Engineer: The target is a galectin-5-like protein from Veneridae, possibly a single domain of it.

Target sequence: MTAVHVPYPGESCCQGLCGQKFYDPSLPFRHRLGCLYPGKMIFISGIPSPSSSRFSINLKSVGGQSKSNAFHFDVRFDYGNCHNEIVRNANINGSWGQEEKSLSCPFPFRQNAFFEMIILVDKSSFKVAVNGEHILEFRHRFPIENIDKLVIKRDVRITMIRIQG

Starting minibinder sequence: MARFETRDFTEKEKKKLREFVEKYLEEFKKVLSKPLKNIEDLTGAGIVNFGGKGILYINYEDGSVLYASLKKASKELIEAFEEFIEELEKE

Computed backbone of the complex, before any changes:
Amino acid sequence: MTAVHVPYPGESCCQGLCGQKFYDPSLPFRHRLGCLYPGKMIFISGIPSPSSSRFSINLKSVGGQSKSNAFHFDVRFDYGNCHNEIVRNANINGSWGQEEKSLSCPFPFRQNAFFEMIILVDKSSFKVAVNGEHILEFRHRFPIENIDKLVIKRDVRITMIRIQG
Amino acid sequence: MARFETRDFTEKEKKKLREFVEKYLEEFKKVLSKPLKNIEDLTGAGIVNFGGKGILYINYEDGSVLYASLKKASKELIEAFEEFIEELEKE
């Protein structure tokens, strides 16, 4: 297709991105996000490797003057002193903040088992649901308008990513 | 209670989804975050709850997603949608 895509009336095409969908992407997955705004959802499904130690999902700012990992979501099956924990943090200008590990329900990931997750960008926090259950929220530590990249890496196979435009 | 499906629907499921959206078109228009696009391009739908914030969403082939707060959706639409999903899961 050689023509420039013009969005339909009413379609959200923030920063030229009108919604994005990926099937079976290779890892590490690194891709531009469109604008983050309250109400935006990011859909991710995959299968942690049979012997996964950990995998991470990261919402980063890489295009501005200050490079940061605004939301580091690290699923740890057995890594460091963590066993079946989800460690969340932010790295602002090279400095890690306070780790958060609490969950609203039992740890939802299992090695070699399919999962579906949704990250909701809400006004004051990221909210995360896995396999139909809300599991945590992470209050914003970084301006969401400056977040511009999704990075997924380590011991997981991703089957689908959908980024709301 | 929370129901969401991140996968694309099968062709049979997509046909049923189009029929459902057409049947409740006026209800969707009242509550969706953005105007509906061509319903032939719908690929999936679901409900998710984020700690009391319930959201109904519908997905398009091009990756776009429309959503509605369950607080704004009528009881009739929510009940109909739940019945619709139950029919898909078994048939």

Analyst: All the structures and effects we discuss are computed predictions, and none has been measured experimentally.

Engineer: The first mutant is F50S. In the starting design, our reference, binder F50 lies on the first strand against target I118, L120, K127, V128 and A129. What happens?

Analyst: Predicted affinity decreases, and the mutant has no reliable docked position. Serine is small and polar, so it probably leaves this largely hydrophobic patch uncovered.

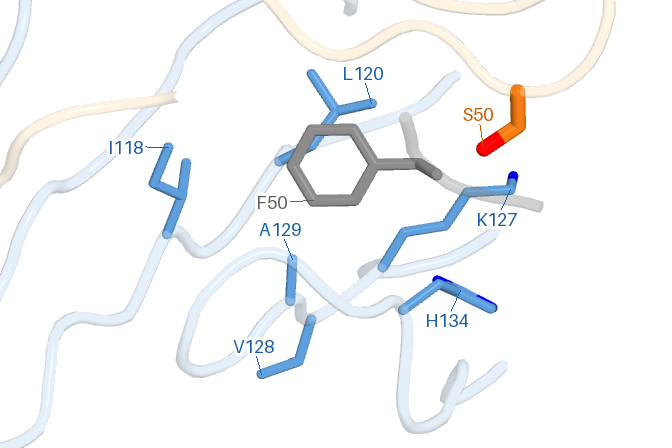
F50S beside target I118, L120, K127, V128, A129 and H134, with the old side chain gray, the new one orange and target residues blue. These views use one predicted model apiece and draw its polar contacts as dashes; a bond that most other predictions lack is treated as absent in the text.

Engineer: What about I55M? That isoleucine, on the binder's second strand, rests against target M41 and L120.

Analyst: There is a large predicted loss, and the complex cannot be modelled with confidence. Methionine is also hydrophobic, but it is longer and more flexible. The compact, branched shape of isoleucine may matter for both the fit and the strand.

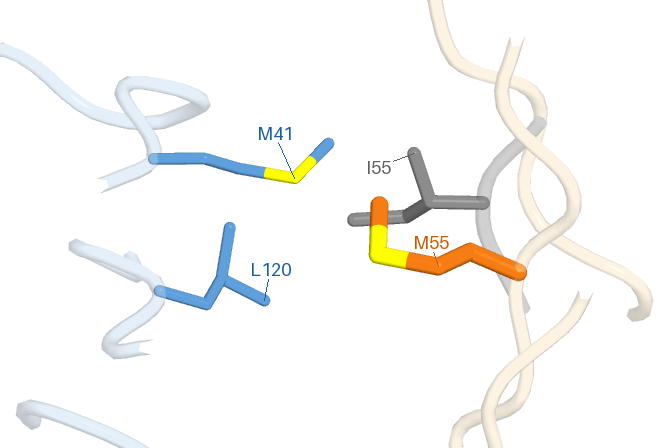
I55M with target M41 and L120.

Engineer: And F4Y? Binder F4 sits in a loop, touching target E116, M117, I118 and the stretch from A129 to G132.

Analyst: Predicted binding is reduced. The mutation adds only a hydroxyl to the ring, but the placement of the binder becomes uncertain, so there are no dependable contacts to explain the loss.

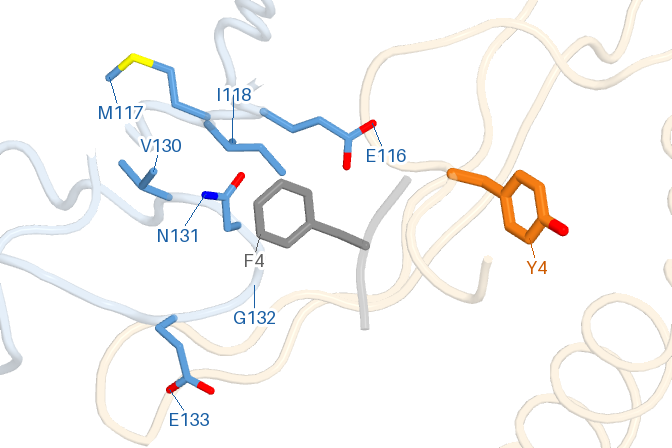
F4Y near target E116 to I118 and V130 to E133.

Engineer: Suppose F4Y comes with T43E and Y67N. Binder T43, on the first strand, hydrogen-bonds to target R162. Binder Y67, on the third, leans on target G39, M41 and Q164.

Analyst: Predicted affinity increases greatly, and this mutant becomes the reference, with all three mutations carried forward. Binder E43 forms salt bridges with target K21 and R162, while binder D8 gives up its bridge to K21. The new N67 hydrogen-bonds to the target's G39 backbone and to Q164, and still touches M41. Binder Y4 hydrogen-bonds to the backbone of target E116, N131 and G132. Elsewhere, binder T6 reaches target I118, and binder V65 gains a backbone hydrogen bond to Q164.

Engineer: Can we tell which mutation is responsible?

Analyst: No. An acid facing two basic residues makes chemical sense, as does an amide facing polar partners. Since F4Y alone is unfavorable, the gain probably depends on one or both of the others, or on the combination.

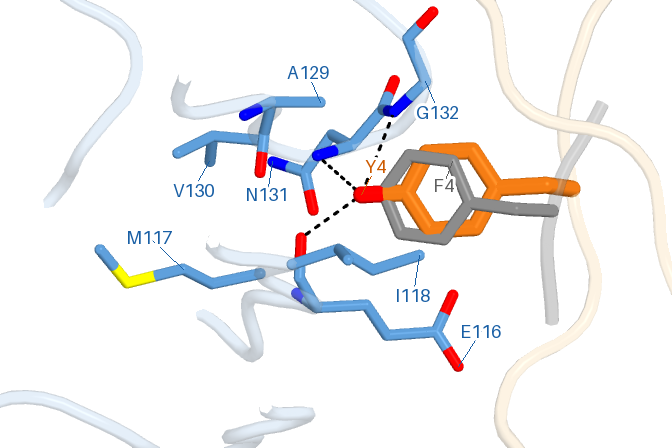
F4Y with target E116 to I118 and A129 to G132.

Engineer: Next come P35Q, E43R and F50L. Binder P35 touches target G10 from a loop, E43 has its two salt bridges, and F50 covers its patch, now including target H134.

Analyst: This is expected to reduce affinity sharply, and no convincing complex emerges. Arginine would bring a positive charge up to target K21 and R162, leucine covers less surface than phenylalanine, and losing proline loosens a loop. Any of these could contribute.

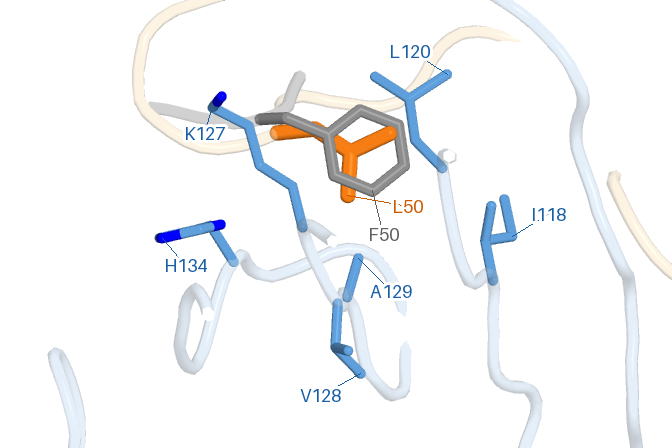
F50L facing target I118, L120, K127 to A129 and H134.

Engineer: How do K53R, N59E and S64Y fare? On the binder's second strand, K53 pairs with target D122 and N59 lies against target R162. On the third, S64 makes a backbone hydrogen bond to R162.

Analyst: Predicted binding is much reduced. Binder R53 keeps the bridge to D122, E59 bridges to target K21 and R162, and Y64 touches target H5. However, binder E43 loses its bridge to R162, and the backbone bonds to R162 from binder positions 60 and 64 disappear. The added acid may compete with E43, or the tyrosine may disturb the strand. New salt bridges need not make up for the contacts they replace.

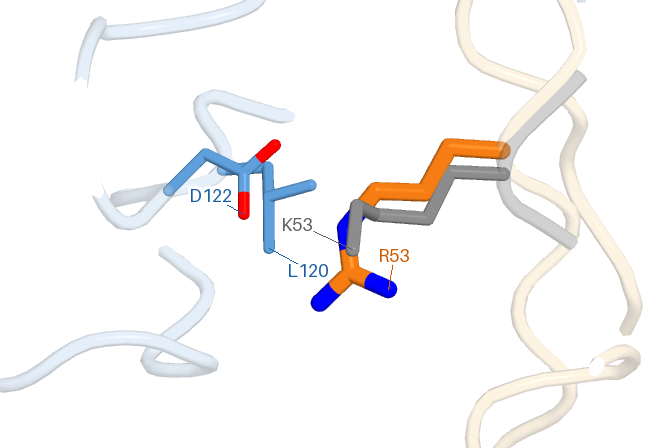
K53R next to target L120 and D122.

Engineer: Take E43Y, V48I and V65I. Binder E43 bridges to target K21 and R162, and V48, also on the first strand, touches target I118. Binder V65 sits against target F43, R162 and Q164.

Analyst: The result is a large predicted loss, with no trustworthy binding arrangement. Tyrosine removes the charge that complements the basic pair, and each isoleucine adds bulk where space may be tight. These effects cannot be separated here.

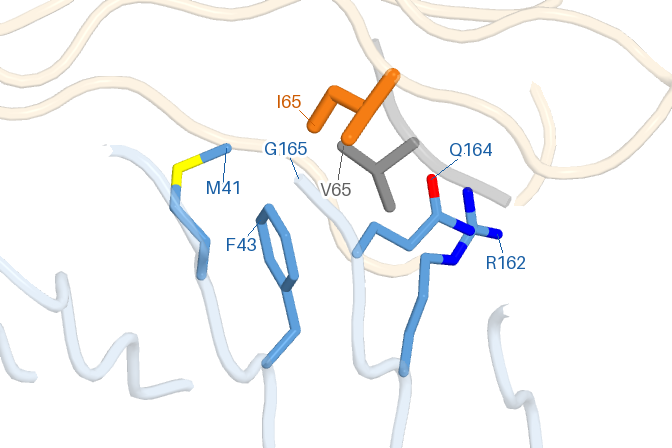
V65I among target M41, F43, R162, Q164 and G165.

Engineer: What does N49S do? This first-strand binder residue only grazes target H134.

Analyst: Predicted affinity decreases steeply, and the binder no longer docks reliably. So faint a contact doesn't explain that. The asparagine might help shape the strand between binder V48 and F50, but that is a guess.

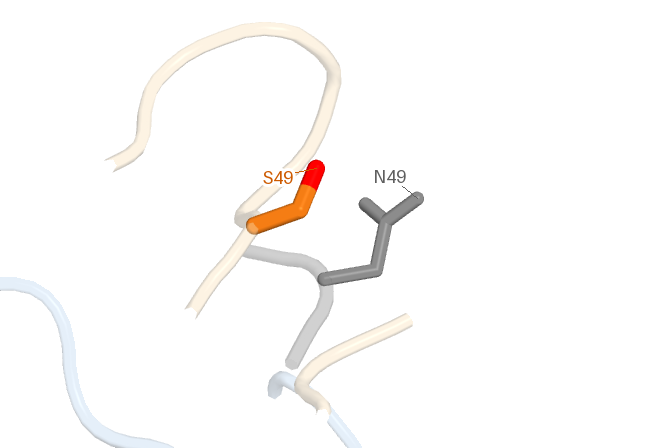
N49S, with no target residue near enough to be drawn.

Engineer: What about F50S on the current reference, where the ring spans target I118, L120, K127 to A129 and H134?

Analyst: Predicted binding is heavily reduced, again without a credible docked structure. The polar contacts gained elsewhere apparently cannot replace the packing of this ring.

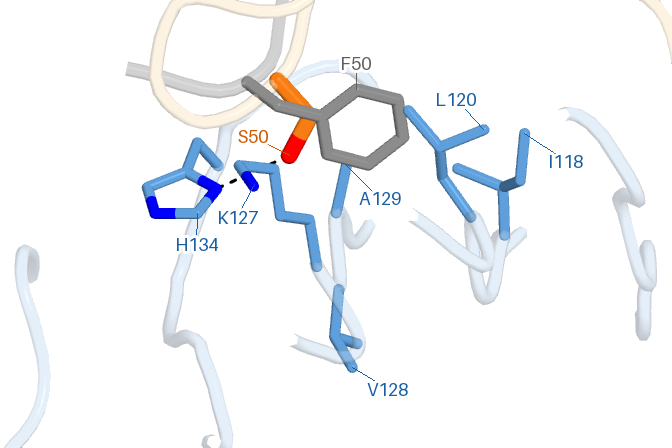
F50S alongside target I118, L120, K127 to A129 and H134.

Engineer: K53E reverses the charge of the binder lysine that packs against target D122 and forms a salt bridge with it. What follows?

Analyst: Predicted binding is essentially unchanged, so the reference keeps its lysine. Binder E53 sits close to the like charge of D122, but finds a salt bridge with target K127. The target offers both charges here, and the new pairing probably offsets the cost.

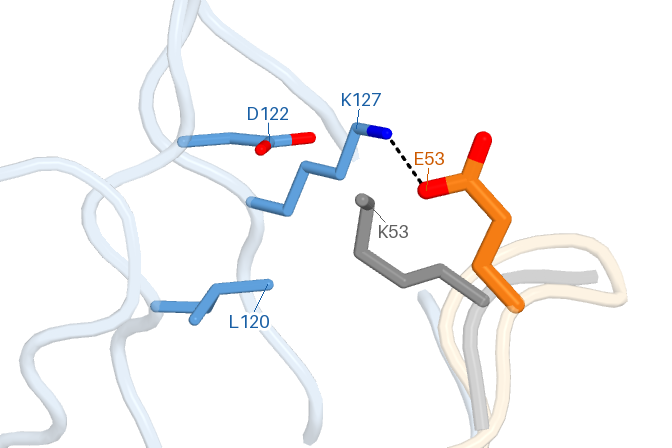
K53E with target L120, D122 and K127.

Engineer: And F50N, putting an amide where the binder's ring lies over target I118, L120 and their neighbors?

Analyst: It gives a large predicted loss. Binder N50 just brushes target H134, and the binder shifts position. Its V48 moves from target I118 to A129 and E133, while its T6 leaves I118 and its K53 stops packing against D122. Together with the serine mutants, this suggests that a large hydrophobic group at position 50 holds the wider interface in place.

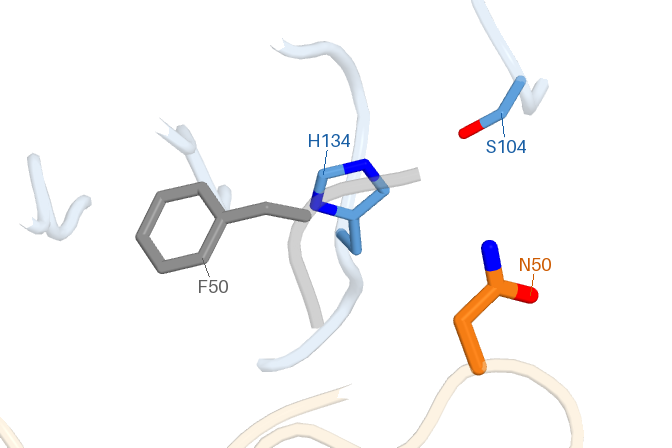
F50N with target S104 and H134, the earlier binder overlaid on the mutant's pose.

Engineer: Consider Y4L, T6V and I55V. Binder Y4 hydrogen-bonds to the target backbone and touches I118, N131 and G132. In the same loop, T6 contacts target F43, E116 and I118, with a hydrogen bond to E116. Binder I55 touches target M41 and L120.

Analyst: Predicted affinity decreases. Binder L4 touches target E116 and I118 but makes no hydrogen bonds, V6 has no lasting contact, and V55 reaches only M41. Binder V48 also comes off I118. Removing two hydroxyls and trimming side chains probably thins the interface, though no single mutation can be blamed.

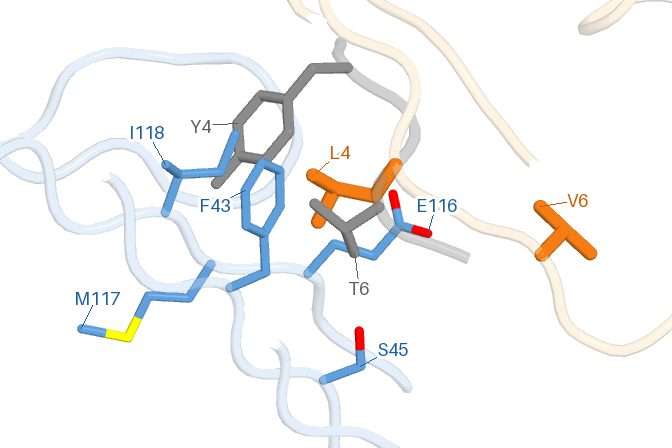
Y4L and T6V near target F43, S45 and E116 to I118, the earlier binder overlaid on the mutant's pose.

Engineer: How about K37D, Y60W and G63S? The binder's loop residue K37 has no stable target contact. Its strand residues Y60 and G63 both make backbone hydrogen bonds to target R162.

Analyst: These are expected to reduce affinity substantially. Binder D37 still has no steady partner, and W60 keeps its backbone bond. Binder S63 now touches target G19, Q20 and K21, but the backbone bonds to R162 from binder positions 63 and 64 are gone. Glycine may allow a close approach that a side chain obstructs, although the other mutations could also matter.

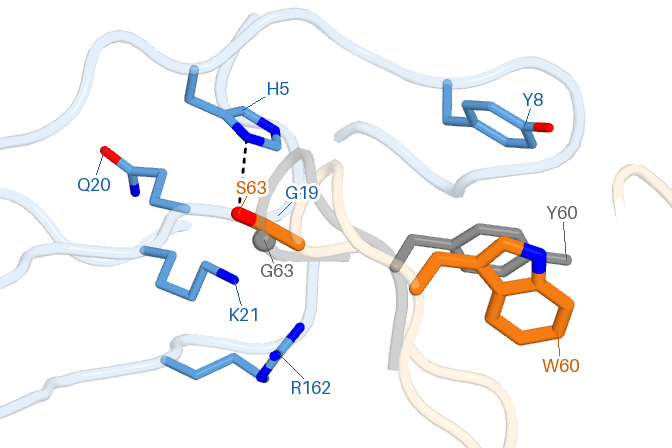
G63S and Y60W with target H5, Y8, G19 to K21 and R162.

Engineer: Now K34S, F50M and D62S. The binder's loop residue K34 hydrogen-bonds to target Y37 and the G165 backbone. F50 covers the patch around target I118 and L120, and D62, in another loop, skims target G19.

Analyst: Predicted binding is strongly reduced, and the docking is too uncertain to read contacts from. Methionine lacks the flat face of phenylalanine, and serine lacks the reach of lysine. Both are plausible contributors, but neither is isolated.

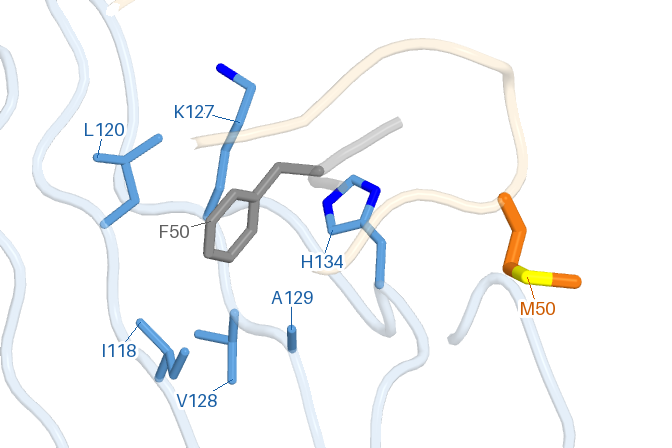
F50M beside target I118, L120, K127 to A129 and H134.

Engineer: What happens with K37N, Y57W and G63Q? Binder K37 has no regular partner, Y57 on the second strand lies against target M41, F43 and I118, and G63 bonds through its backbone to target R162.

Analyst: Predicted affinity decreases greatly, with no dependable model of the complex. Tryptophan may be too bulky for the tyrosine's site, and glutamine may crowd the approach to R162. Both mutants that replace G63 fare poorly, but each carries other mutations.

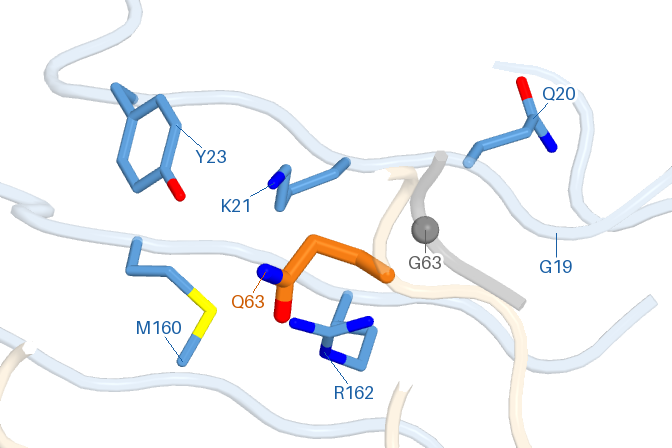
G63Q near target G19 to K21, Y23, M160 and R162.

Engineer: And E5S? This binder loop residue lies between Y4 and T6 and has no persistent contact with the target.

Analyst: There is a predicted gain, and this mutant becomes the reference. Binder S5 makes only a faint contact with target E116, while binder D62 now packs against target H5 and hydrogen-bonds to it. Removing a negative charge near E116 may ease repulsion, though the contacts alone don't establish the cause.

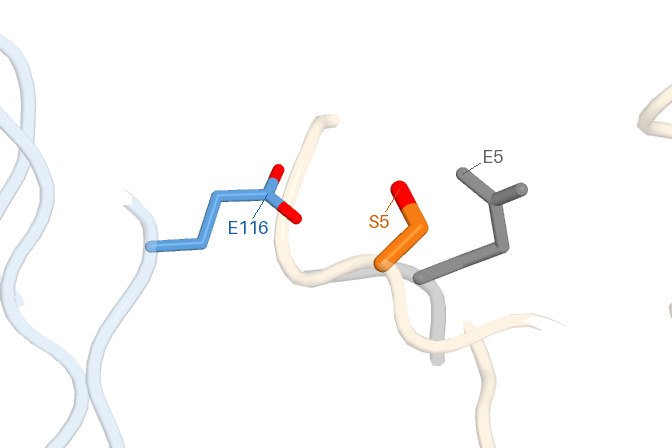
E5S next to target E116.

Engineer: Take E43D, K53T and N67P. Binder E43 bridges to target K21 and R162, and K53 to target D122. Binder N67 touches target M41 and hydrogen-bonds to the G39 backbone and Q164.

Analyst: Predicted binding is markedly reduced. Binder D43 keeps both bridges, and T53 trades target D122 for a hydrogen bond to K127. Binder P67 merely touches target Q164, with both hydrogen bonds gone. Proline cannot donate such bonds and suits strands poorly, so it is a reasonable suspect, but all three mutations could contribute.

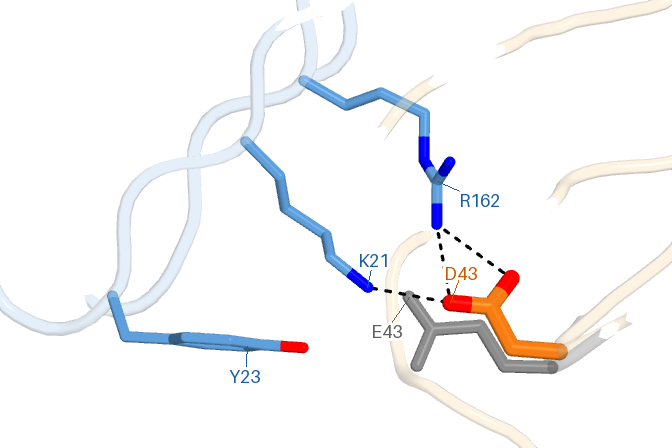
E43D with target K21, Y23 and R162.

Engineer: What about A73P, at a binder loop position with no sustained target contact?

Analyst: It is expected to reduce affinity. The proline makes no steady contact either. Binder S69 gains a hydrogen bond to the target's G39 backbone, but binder K53 loses D122 and Y57 loses M41. A stiffer loop may be displacing the nearby strands.

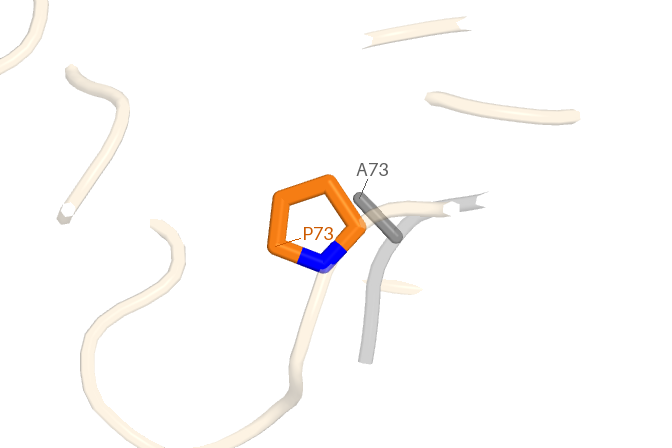
A73P, with no target residue close enough to appear.

Engineer: Which design comes out best overall?

Analyst: The one carrying F4Y, E5S, T43E and Y67N. It shows a large predicted gain over the start, and its interface is modelled with confidence.

Final sequence: MARYSTRDFTEKEKKKLREFVEKYLEEFKKVLSKPLKNIEDLEGAGIVNFGGKGILYINYEDGSVLNASLKKASKELIEAFEEFIEELEKE

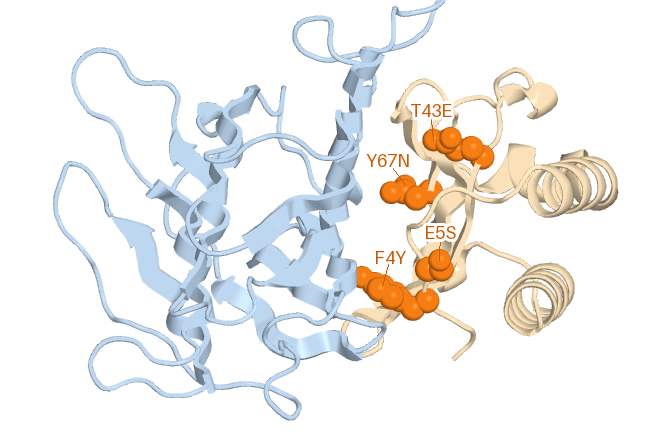
The final complex, with the target pale blue, the binder pale orange and the side chains that differ from the start as orange spheres.

Engineer: So what does this target want from a binder?

Analyst: The predictions favor a hydrophobic strand face over target M41, F43, I118 and L120. The clearest preferences are binder F50, rather than a small polar residue, and the branched I55, rather than methionine. Binder V48, Y57 and V65 complete that surface.

Around it, they favor polar partners, with evidence mostly from combined mutations. These are an acid at binder 43 facing target K21 and R162, asparagine at 67 for target G39 and Q164, and Y4 and T6 along the target's E116 strand. The backbone bonds from binder 60, 63 and 64 to R162 appear worth preserving, along with glycine at 63. Serine is preferred to glutamate at binder 5, while 53 accepts lysine or glutamate.

The predictions argue against F4Y on its own, and more tentatively against crowding R162 or putting proline at 67. They also favor keeping binder N49 and A73, which matter despite making little or no contact with the target.